The binding site on a CdiI immunity protein domain-containing protein from Oceanospirillum posed a problem of mixed chemistry. Its largely helical surface placed nonpolar side chains among serines, several carboxylates and a lysine, so a binder had to cover hydrophobic surface while accommodating polar and charged neighbors. The binder examined here was a 122-residue nanobody (VHH). All structures were computed, and every change in binding reflects a model's assessment of the predicted interface rather than a measurement.

Target sequence: MMYADLIDEVDFKELLISFGAPVSASNNLKECQQLVSDWLKTSPDMRKSVADGFNALEDSGNTLLPEIHDFIRDVLAESH

Starting nanobody: QVQLVESGGGLVQAGGSLRLSCAASGRTFDIHRMGWFRQAPGKERDIVAAILISDDSTYYADSVKGRFTISRDNAKNTVYLQMNSLKPEDTAVYYCNAIIISRGGGSLGVSWGQGTQVTVSS

Computed backbone of the complex, before any changes:
Amino acid sequence: MMYADLIDEVDFKELLISFGAPVSASNNLKECQQLVSDWLKTSPDMRKSVADGFNALEDSGNTLLPEIHDFIRDVLAESH
Amino acid sequence: QVQLVESGGGLVQAGGSLRLSCAASGRTFDIHRMGWFRQAPGKERDIVAAILISDDSTYYADSVKGRFTISRDNAKNTVYLQMNSLKPEDTAVYYCNAIIISRGGGSLGVSWGQGTQVTVSS
């Protein structure tokens, strides 16, 4: 089994941008979380894509920073 | 490890139509979602449309709903953006995007194409 790569803040922000979230590289993770949460409230079409992507990332075997795990957990809880 | 090539951009008059294509190559099996973004001068790159590979569910930005359609061909390695009723405010560089997530202990990747210019004249 190959070692998983560490998924850092930069990688995670690129993923958020690629989902279409209204975040930028200059936003810190706390700002990103608020922006993503607000965006998903007004963009229900994207909730499935984001949730599927977050679940796939958690299942990928890559190492996630604790704050990224917390981000994902909190956003998924709000979107249910 | 996924390469994206856009084509189909150009100059068109307002009210006209264009069809963009994005061909994916490389490790395309792990593509989770493909989509189109656009960037006008001085603005951030914004999502236009996306399609989830698993079930073909789609998303459209409000500004393009009813005018643009994202689709895939039978090979599922190429996505299209049909742009109808074009307006000058649709002028931008359009980028294809892919999110790659390997299931069962793999990698995360994001791939962007080089972009294709769409110019809508009034």
């Amino acid at each position: 089994m190959m070692y998983a790569d560490l998924i850092d803040e930069v990688d995670f922000k690129e993923l958020l941008i690629s989902f279409g979230a209204p975040v930028s590289a200059s936003n810190n993770l706390k700002e990103c979380q608020q922006l993503v949460s607000d965006w998903l409230k007004t963009s229900p079409d994207m909730r499935k894509s984001v949730a599927d992507g977050f679940n796939a990332l958690e299942d990928s075997g890559n190492t996630l920073l604790p704050e990224i795990h917390d981000f994902i957990r909190d956003v998924l809880a709000e979107s249910h | 490890q996924v390469q994206l090539v856009e084509s189909g951009g150009g100059l068109v008059q307002a009210g006209g139509s264009l069809r963009l294509s994005c061909a994916a190559s490389g490790r395309t099996f792990d593509i989770h979602r493909m989509g189109w973004f656009r960037q006008a001068p001085g603005k951030e790159r914004d999502i236009v449309a996306a399609i989830l590979i698993s079930d073909d569910s789609t998303y459209y930005a409000d500004s393009v709903k009813g005018r643009f359609t994202i689709s895939r061909d039978n090979a599922k390695n190429t996505v299209y953006l049909q742009m109808n009723s074009l307006k000058p405010e649709d002028t931008a560089v359009y980028y294809c995007n892919a999110i790659i997530i390997s299931r069962g202990g793999g990698s995360l990747g994001v791939s962007w194409g080089q972009g294709t210019q769409v110019t809508v004249s009034s």

Residues were numbered sequentially along each chain, without an antibody numbering scheme. In the starting complex, the binder's CDR1 lay against target Ser18, Phe19, Asp52 and Gly53, and CDR2 met Asp45, Met46 and Lys48. CDR3 extended from target Glu14 and Ser18 across Leu15 to Ser60 and Asn62. Each step introduced one binder mutation into the working design, the best sequence up to that point.

When Tyr59Arg was introduced into the starting nanobody, predicted binding declined. The CDR2 tyrosine had rested against target Asp45 and Met46, whereas the arginine variant could not be docked with confidence. Although arginine could in principle pair with the aspartate, the result suggested that an aromatic ring suited this surface better. Tyr59 was retained.

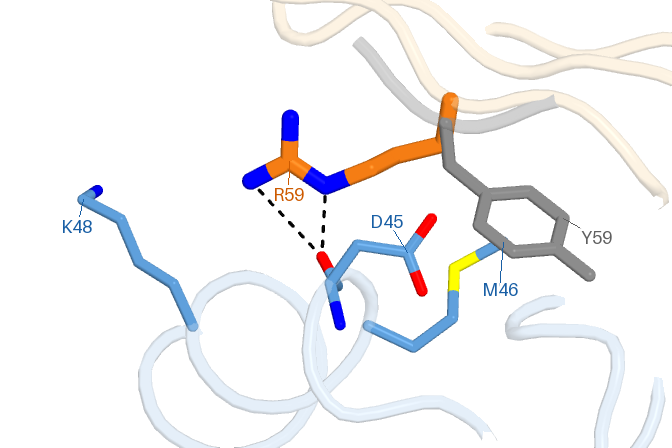
Tyr59Arg beside target Asp45, Met46 and Lys48, with the old side chain in gray, the new one in orange and target residues in blue. Throughout, dashed lines are the polar contacts of just the one model drawn; only those that persist from model to model count as bonds in the text.

Gly105Ser, when placed in the working design, left predicted binding about where it was. The CDR3 glycine had formed a main-chain hydrogen bond with target Ser60; the serine instead grazed Tyr3 and Asp5, and binder Arg33 lost its packing against target Phe19. The rearrangement brought no net advantage and was not kept.

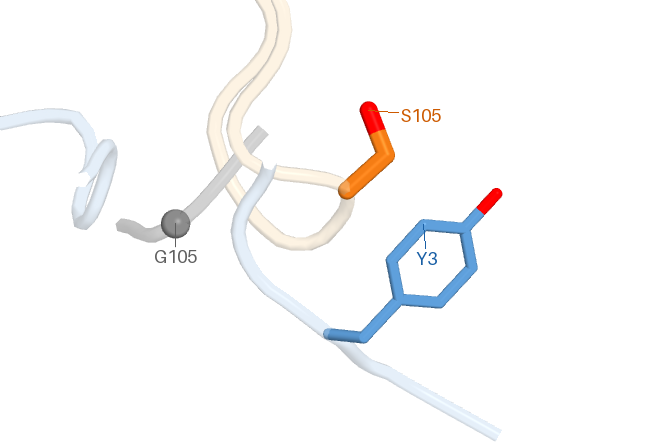
Gly105Ser near target Tyr3, with the old binder superimposed on the new pose.

No appreciable effect on affinity was expected from Val110Arg. The CDR3 valine had lain against target Glu14 and Ser18, but the variant adopted a different pose, in which arginine hydrogen-bonded to Asn62 and the backbone of Ala4 and Leu6 and leaned on Asp5. The step therefore said little about how arginine would fit the original site, and valine stayed.

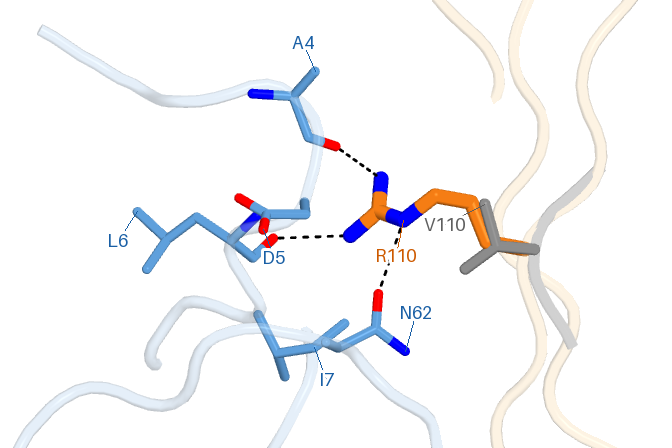
Val110Arg with target Ala4, Asp5, Leu6, Ile7 and Asn62, the old binder overlaid on the new pose.

The Gly109Leu variant was predicted to engage the target more strongly than the working design did. Glycine had made no persistent contact from this CDR3 position, while leucine settled against target Ile7 and Leu15, which the neighboring binder Leu108 gave up. The gain thus accompanied a handover, possibly because position 109 covered this hydrophobic patch from a better angle. The mutation was carried forward.

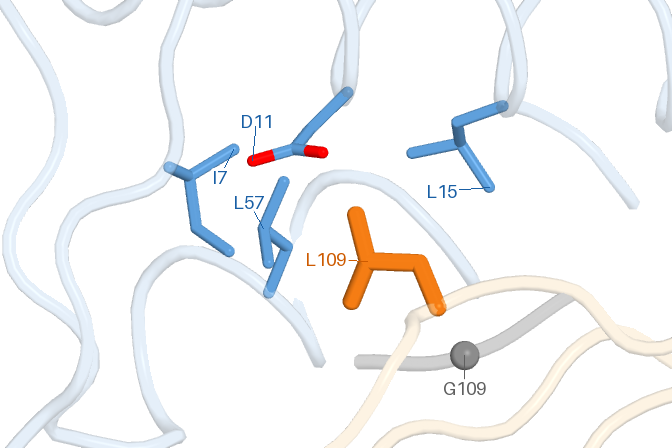
Gly109Leu with target Ile7, Asp11, Leu15 and Leu57.

Ile99Pro was classed as strongly affinity-reducing in the prediction. The CDR3 isoleucine had covered target Leu15, Ser18 and Phe19, and no reliable complex emerged without it. Proline shortens the nonpolar reach, removes a backbone NH and restricts the main chain, any of which could have contributed. The mutation was discarded.

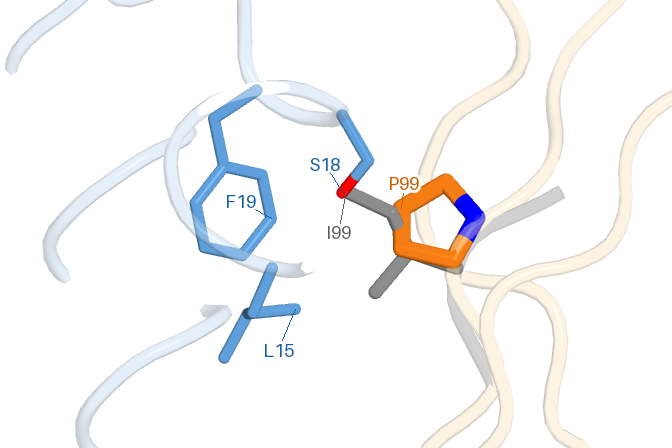
Ile99Pro facing target Leu15, Ser18 and Phe19.

Gly104Pro was evaluated next and was predicted to bind about as strongly as the working design. A main-chain hydrogen bond to target Ser60 gave way to proline contacts with Ala4, Gly61 and Asn62, and the backbone of binder Ser102 gained a hydrogen bond to Asn62. These changes apparently offset one another, and glycine remained.

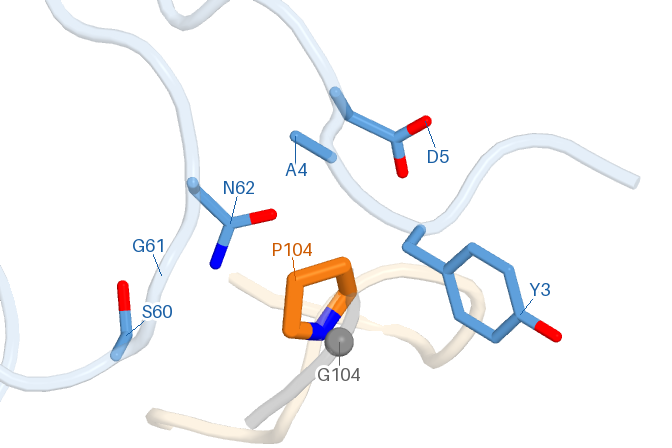
Gly104Pro among target Tyr3, Ala4, Asp5, Ser60, Gly61 and Asn62.

When Ile101Val was introduced, modelled binding declined. The CDR3 isoleucine had reached both Gly53 and Ala56 on a target helix, but valine, one carbon shorter, reached only Ala56. Small residues leave a shallow hollow on a helix face, which the longer side chain probably filled better. A new backbone hydrogen bond from binder Ser102 to target Asn62 did not compensate, and Ile101 was retained.

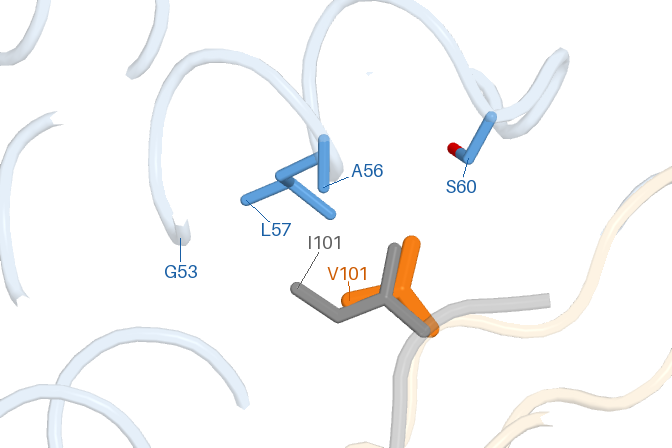
Ile101Val opposite target Gly53, Ala56, Leu57 and Ser60.

Leu52Arg, placed in the working design, shifted predicted binding sharply for the worse. The CDR2 leucine had only brushed target Lys48, Ser49 and Asp52, yet the variant yielded no dependable binding mode. A long cationic side chain may have been crowded there or repelled by Lys48, despite the nearby aspartate. It was not adopted.

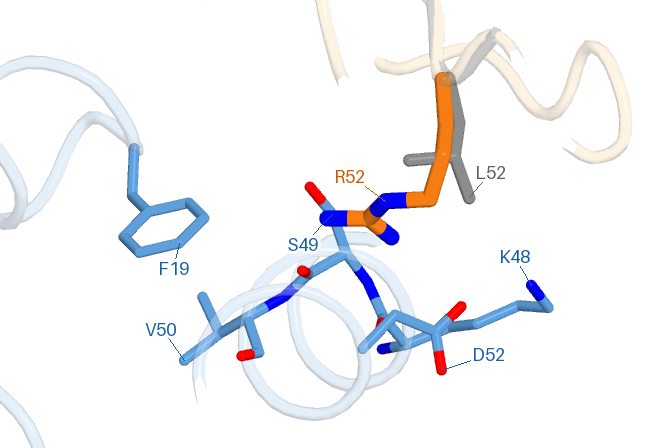
Leu52Arg with target Phe19, Lys48, Ser49, Val50 and Asp52, the variant superimposed on the earlier pose.

The expected effect of Val110Asp on affinity was beneficial. Where valine had simply lain against target Glu14 and Ser18, aspartate kept the Ser18 contact and added a hydrogen bond to it. This also brought a negative charge close to Glu14, so the hydrogen bond presumably outweighed the repulsion. Asp110 joined Leu109 in the working design.

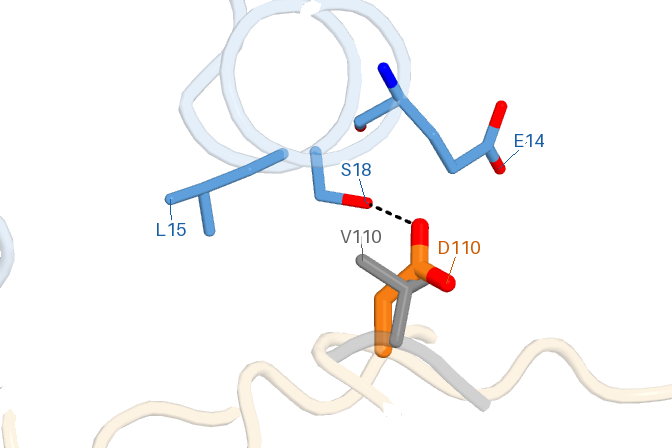
Val110Asp beside target Glu14, Leu15 and Ser18.

The Leu52Phe variant was modelled as engaging the target far less strongly than the working design did. Phenylalanine pressed against target Ser49, where leucine had made only light contact, and binder Arg33 lost both its packing and its backbone hydrogen bond with target Phe19. The ring may have crowded Arg33 out of position. New contacts from binder Ile101 to target Leu57 and from Ser102 to Asn62 did not make up the loss, and leucine was kept.

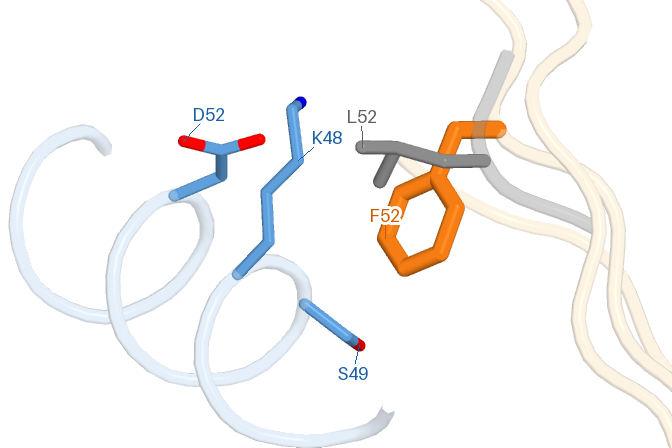
Leu52Phe with target Lys48, Ser49 and Asp52.

Ser102Lys was predicted to be affinity-reducing and was set aside. Serine and lysine alike made only marginal contact with target Ser60 and Asn62 from this CDR3 position, so the contacts did not explain the decline.

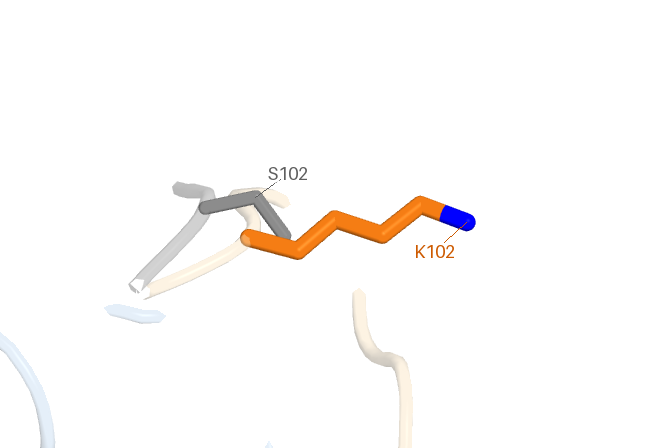
Ser102Lys, with no target residue near enough to be drawn.

On evaluation, Arg103Leu was expected to bind about as strongly as the working design. The CDR3 arginine had skimmed target Ser60, whereas leucine lay against Met2, Ala4 and Gly61. The backbones of binder Ser102 and Gly104 also gained hydrogen bonds to target Asn62, and binder Leu52 closed on target Lys48. The added contacts produced no clear benefit, and the mutation was not kept.

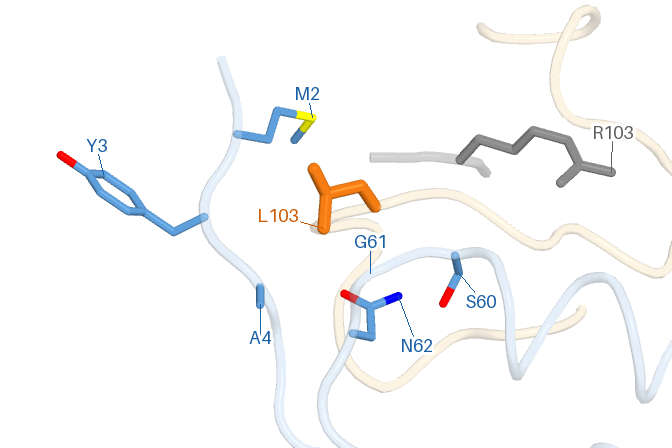
Arg103Leu with target Met2, Tyr3, Ala4, Ser60, Gly61 and Asn62, the old binder overlaid on the new pose.

When Leu52Lys was introduced, predicted binding fell steeply. The light leucine contacts with target Lys48, Ser49 and Asp52 gave way to a complex too uncertain to interpret, and the mutation was rejected. Since neutral phenylalanine had fared as badly as arginine and lysine, charge alone could not account for the series. Limited room for a longer or bulkier side chain was consistent with all three.

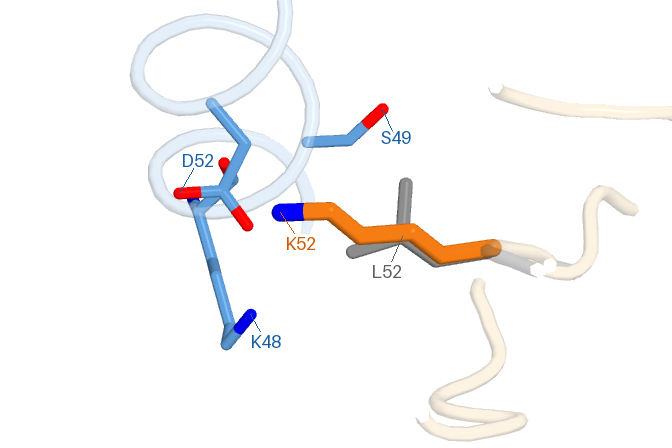
Leu52Lys near target Lys48, Ser49 and Asp52, the variant superimposed on the earlier pose.

Gly105Asp shifted modelled binding very unfavorably when placed in the working design. Glycine had bonded through its main chain to target Ser60, and the aspartate variant had no well-defined placement. Serine had been tolerated in an earlier background, so glycine itself did not appear essential; the larger, charged group may have been unwelcome near target Asp5. Gly105 stayed.

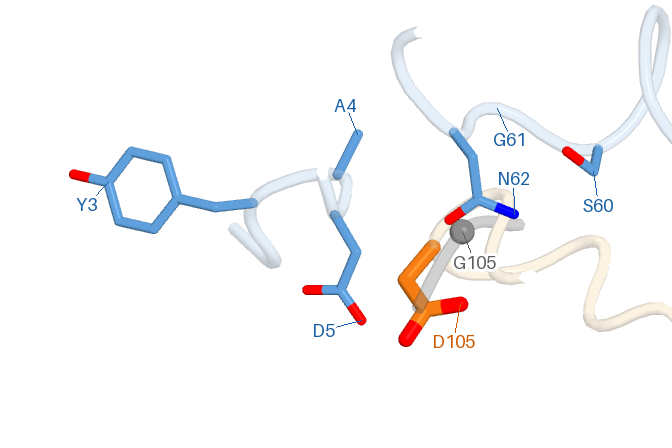
Gly105Asp with target Tyr3, Ala4, Asp5, Ser60, Gly61 and Asn62, the variant overlaid on the earlier pose.

The predicted effect of Asp55Gln on affinity was severely detrimental. The CDR2 aspartate had formed a salt bridge with target Lys48, and the variant could not be positioned reliably. Glutamine can hydrogen-bond but is longer and uncharged, which suggested that the ion pair helped to anchor this loop. Asp55 was retained.

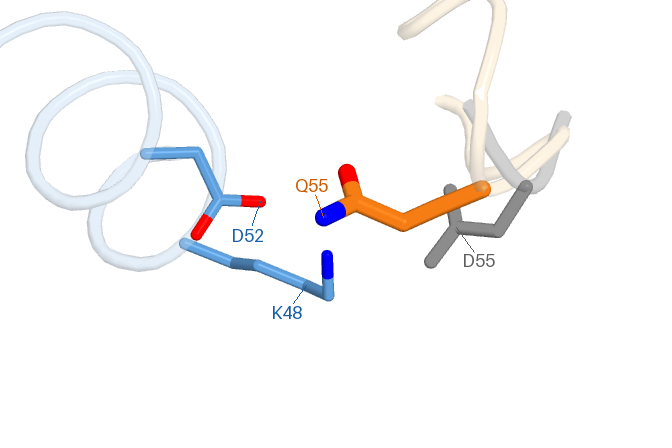
Asp55Gln with target Lys48 and Asp52, the variant superimposed on the earlier pose.

The Arg33Gly variant was predicted to engage the target much less strongly than the working design did. The CDR1 arginine had hydrogen-bonded to the backbone of target Ser18 and Phe19, at the end of a helix, while also resting against Phe19. Glycine could supply neither interaction, and no trustworthy complex was obtained. Arginine, whose positive charge suits exposed backbone carbonyls, was kept.

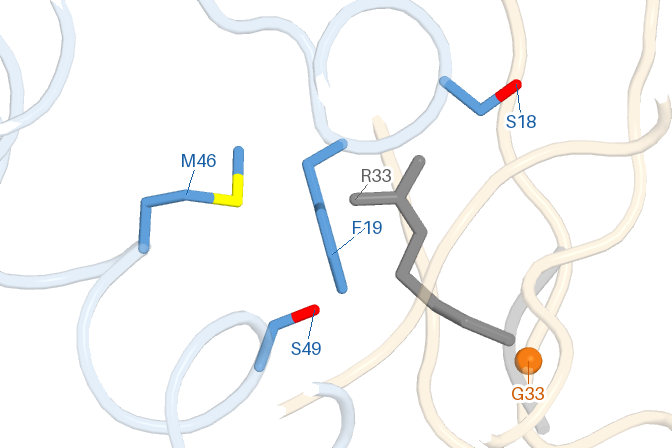
Arg33Gly with target Ser18, Phe19, Met46 and Ser49, the variant overlaid on the earlier pose.

His32Phe was classed as affinity-enhancing in the prediction. Phenylalanine preserved this CDR1 position's contacts with target Asp52 and Gly53 and extended them to Phe19. Binder Arg33 also gained a hydrogen bond to target Ser49, and binder Leu52 came to rest against target Lys48. The larger, less polar ring probably complemented Phe19 better and helped to seat its neighbors. The mutation entered the working design.

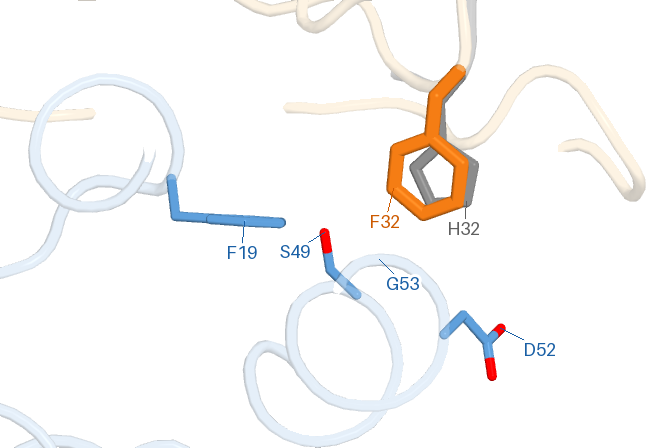
His32Phe with target Phe19, Ser49, Asp52 and Gly53.

Asp110Glu was then evaluated and was predicted to bind far more weakly than the working design. The extra methylene cost the hydrogen bond and packing with target Ser18 and laid the side chain against the like-charged Glu14. Binder Arg33 also lost its bond to target Ser49. The repulsion apparently persisted without the interaction that had paid for it, and Asp110 remained.

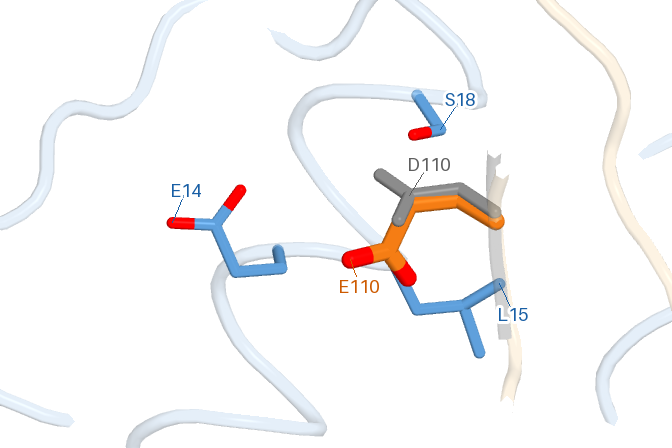
Asp110Glu beside target Glu14, Leu15 and Ser18.

When Arg103Ser was introduced, predicted binding held roughly steady. Serine, like arginine, only skimmed target Ser60, although binder Gly105 and Gly106 lost their backbone hydrogen bonds to target Ser60 and Asn62, respectively. Together with the leucine result, this suggested that side-chain identity mattered little at position 103. The mutation was not adopted.

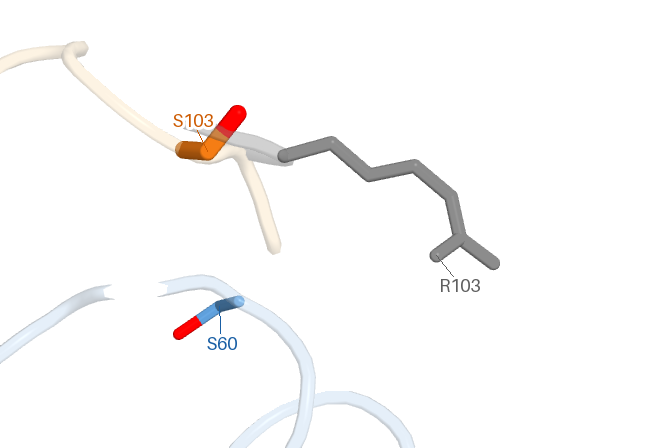
Arg103Ser near target Ser60.

The best design overall was His32Phe/Gly109Leu/Val110Asp, which had a confidently modelled interface and was predicted to bind far better than the starting nanobody.

Final nanobody: QVQLVESGGGLVQAGGSLRLSCAASGRTFDIFRMGWFRQAPGKERDIVAAILISDDSTYYADSVKGRFTISRDNAKNTVYLQMNSLKPEDTAVYYCNAIIISRGGGSLLDSWGQGTQVTVSS

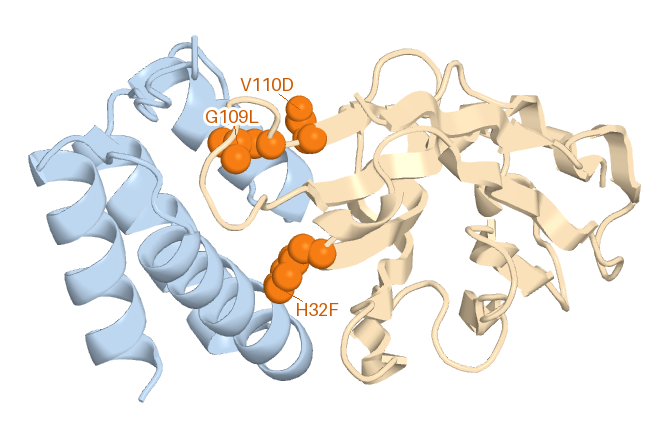
The whole final complex, with the target in pale blue, the binder in pale orange and side chains that differ from the start as orange spheres.

Taken together, the predictions favored nonpolar coverage of the target's hydrophobic surface: binder Phe32 against Phe19 and Gly53, Ile99 over Leu15 and Phe19, Ile101 across Gly53 and Ala56, Leu109 on Ile7 and Leu15, and Tyr59 beside Met46. They also favored precisely placed polar groups, namely Arg33 at the target's Ser18 and Phe19 backbone, Asp55 opposite Lys48, and the short carboxylate of Asp110 at Ser18. Binder Phe37, Ile47, Asn97 and Trp112 also contacted target Ser18 or Gly20 but were not varied.

The predictions disfavored side chains longer or bulkier than leucine at binder position 52, arginine at 59, proline at 99, valine at 101, glutamate at 110, and loss of the Arg33 or Asp55 interactions. The CDR3 tip tolerated several mutations at positions 103 to 105 without gaining from them, but introducing lysine at 102 or aspartate at 105 reduced predicted binding.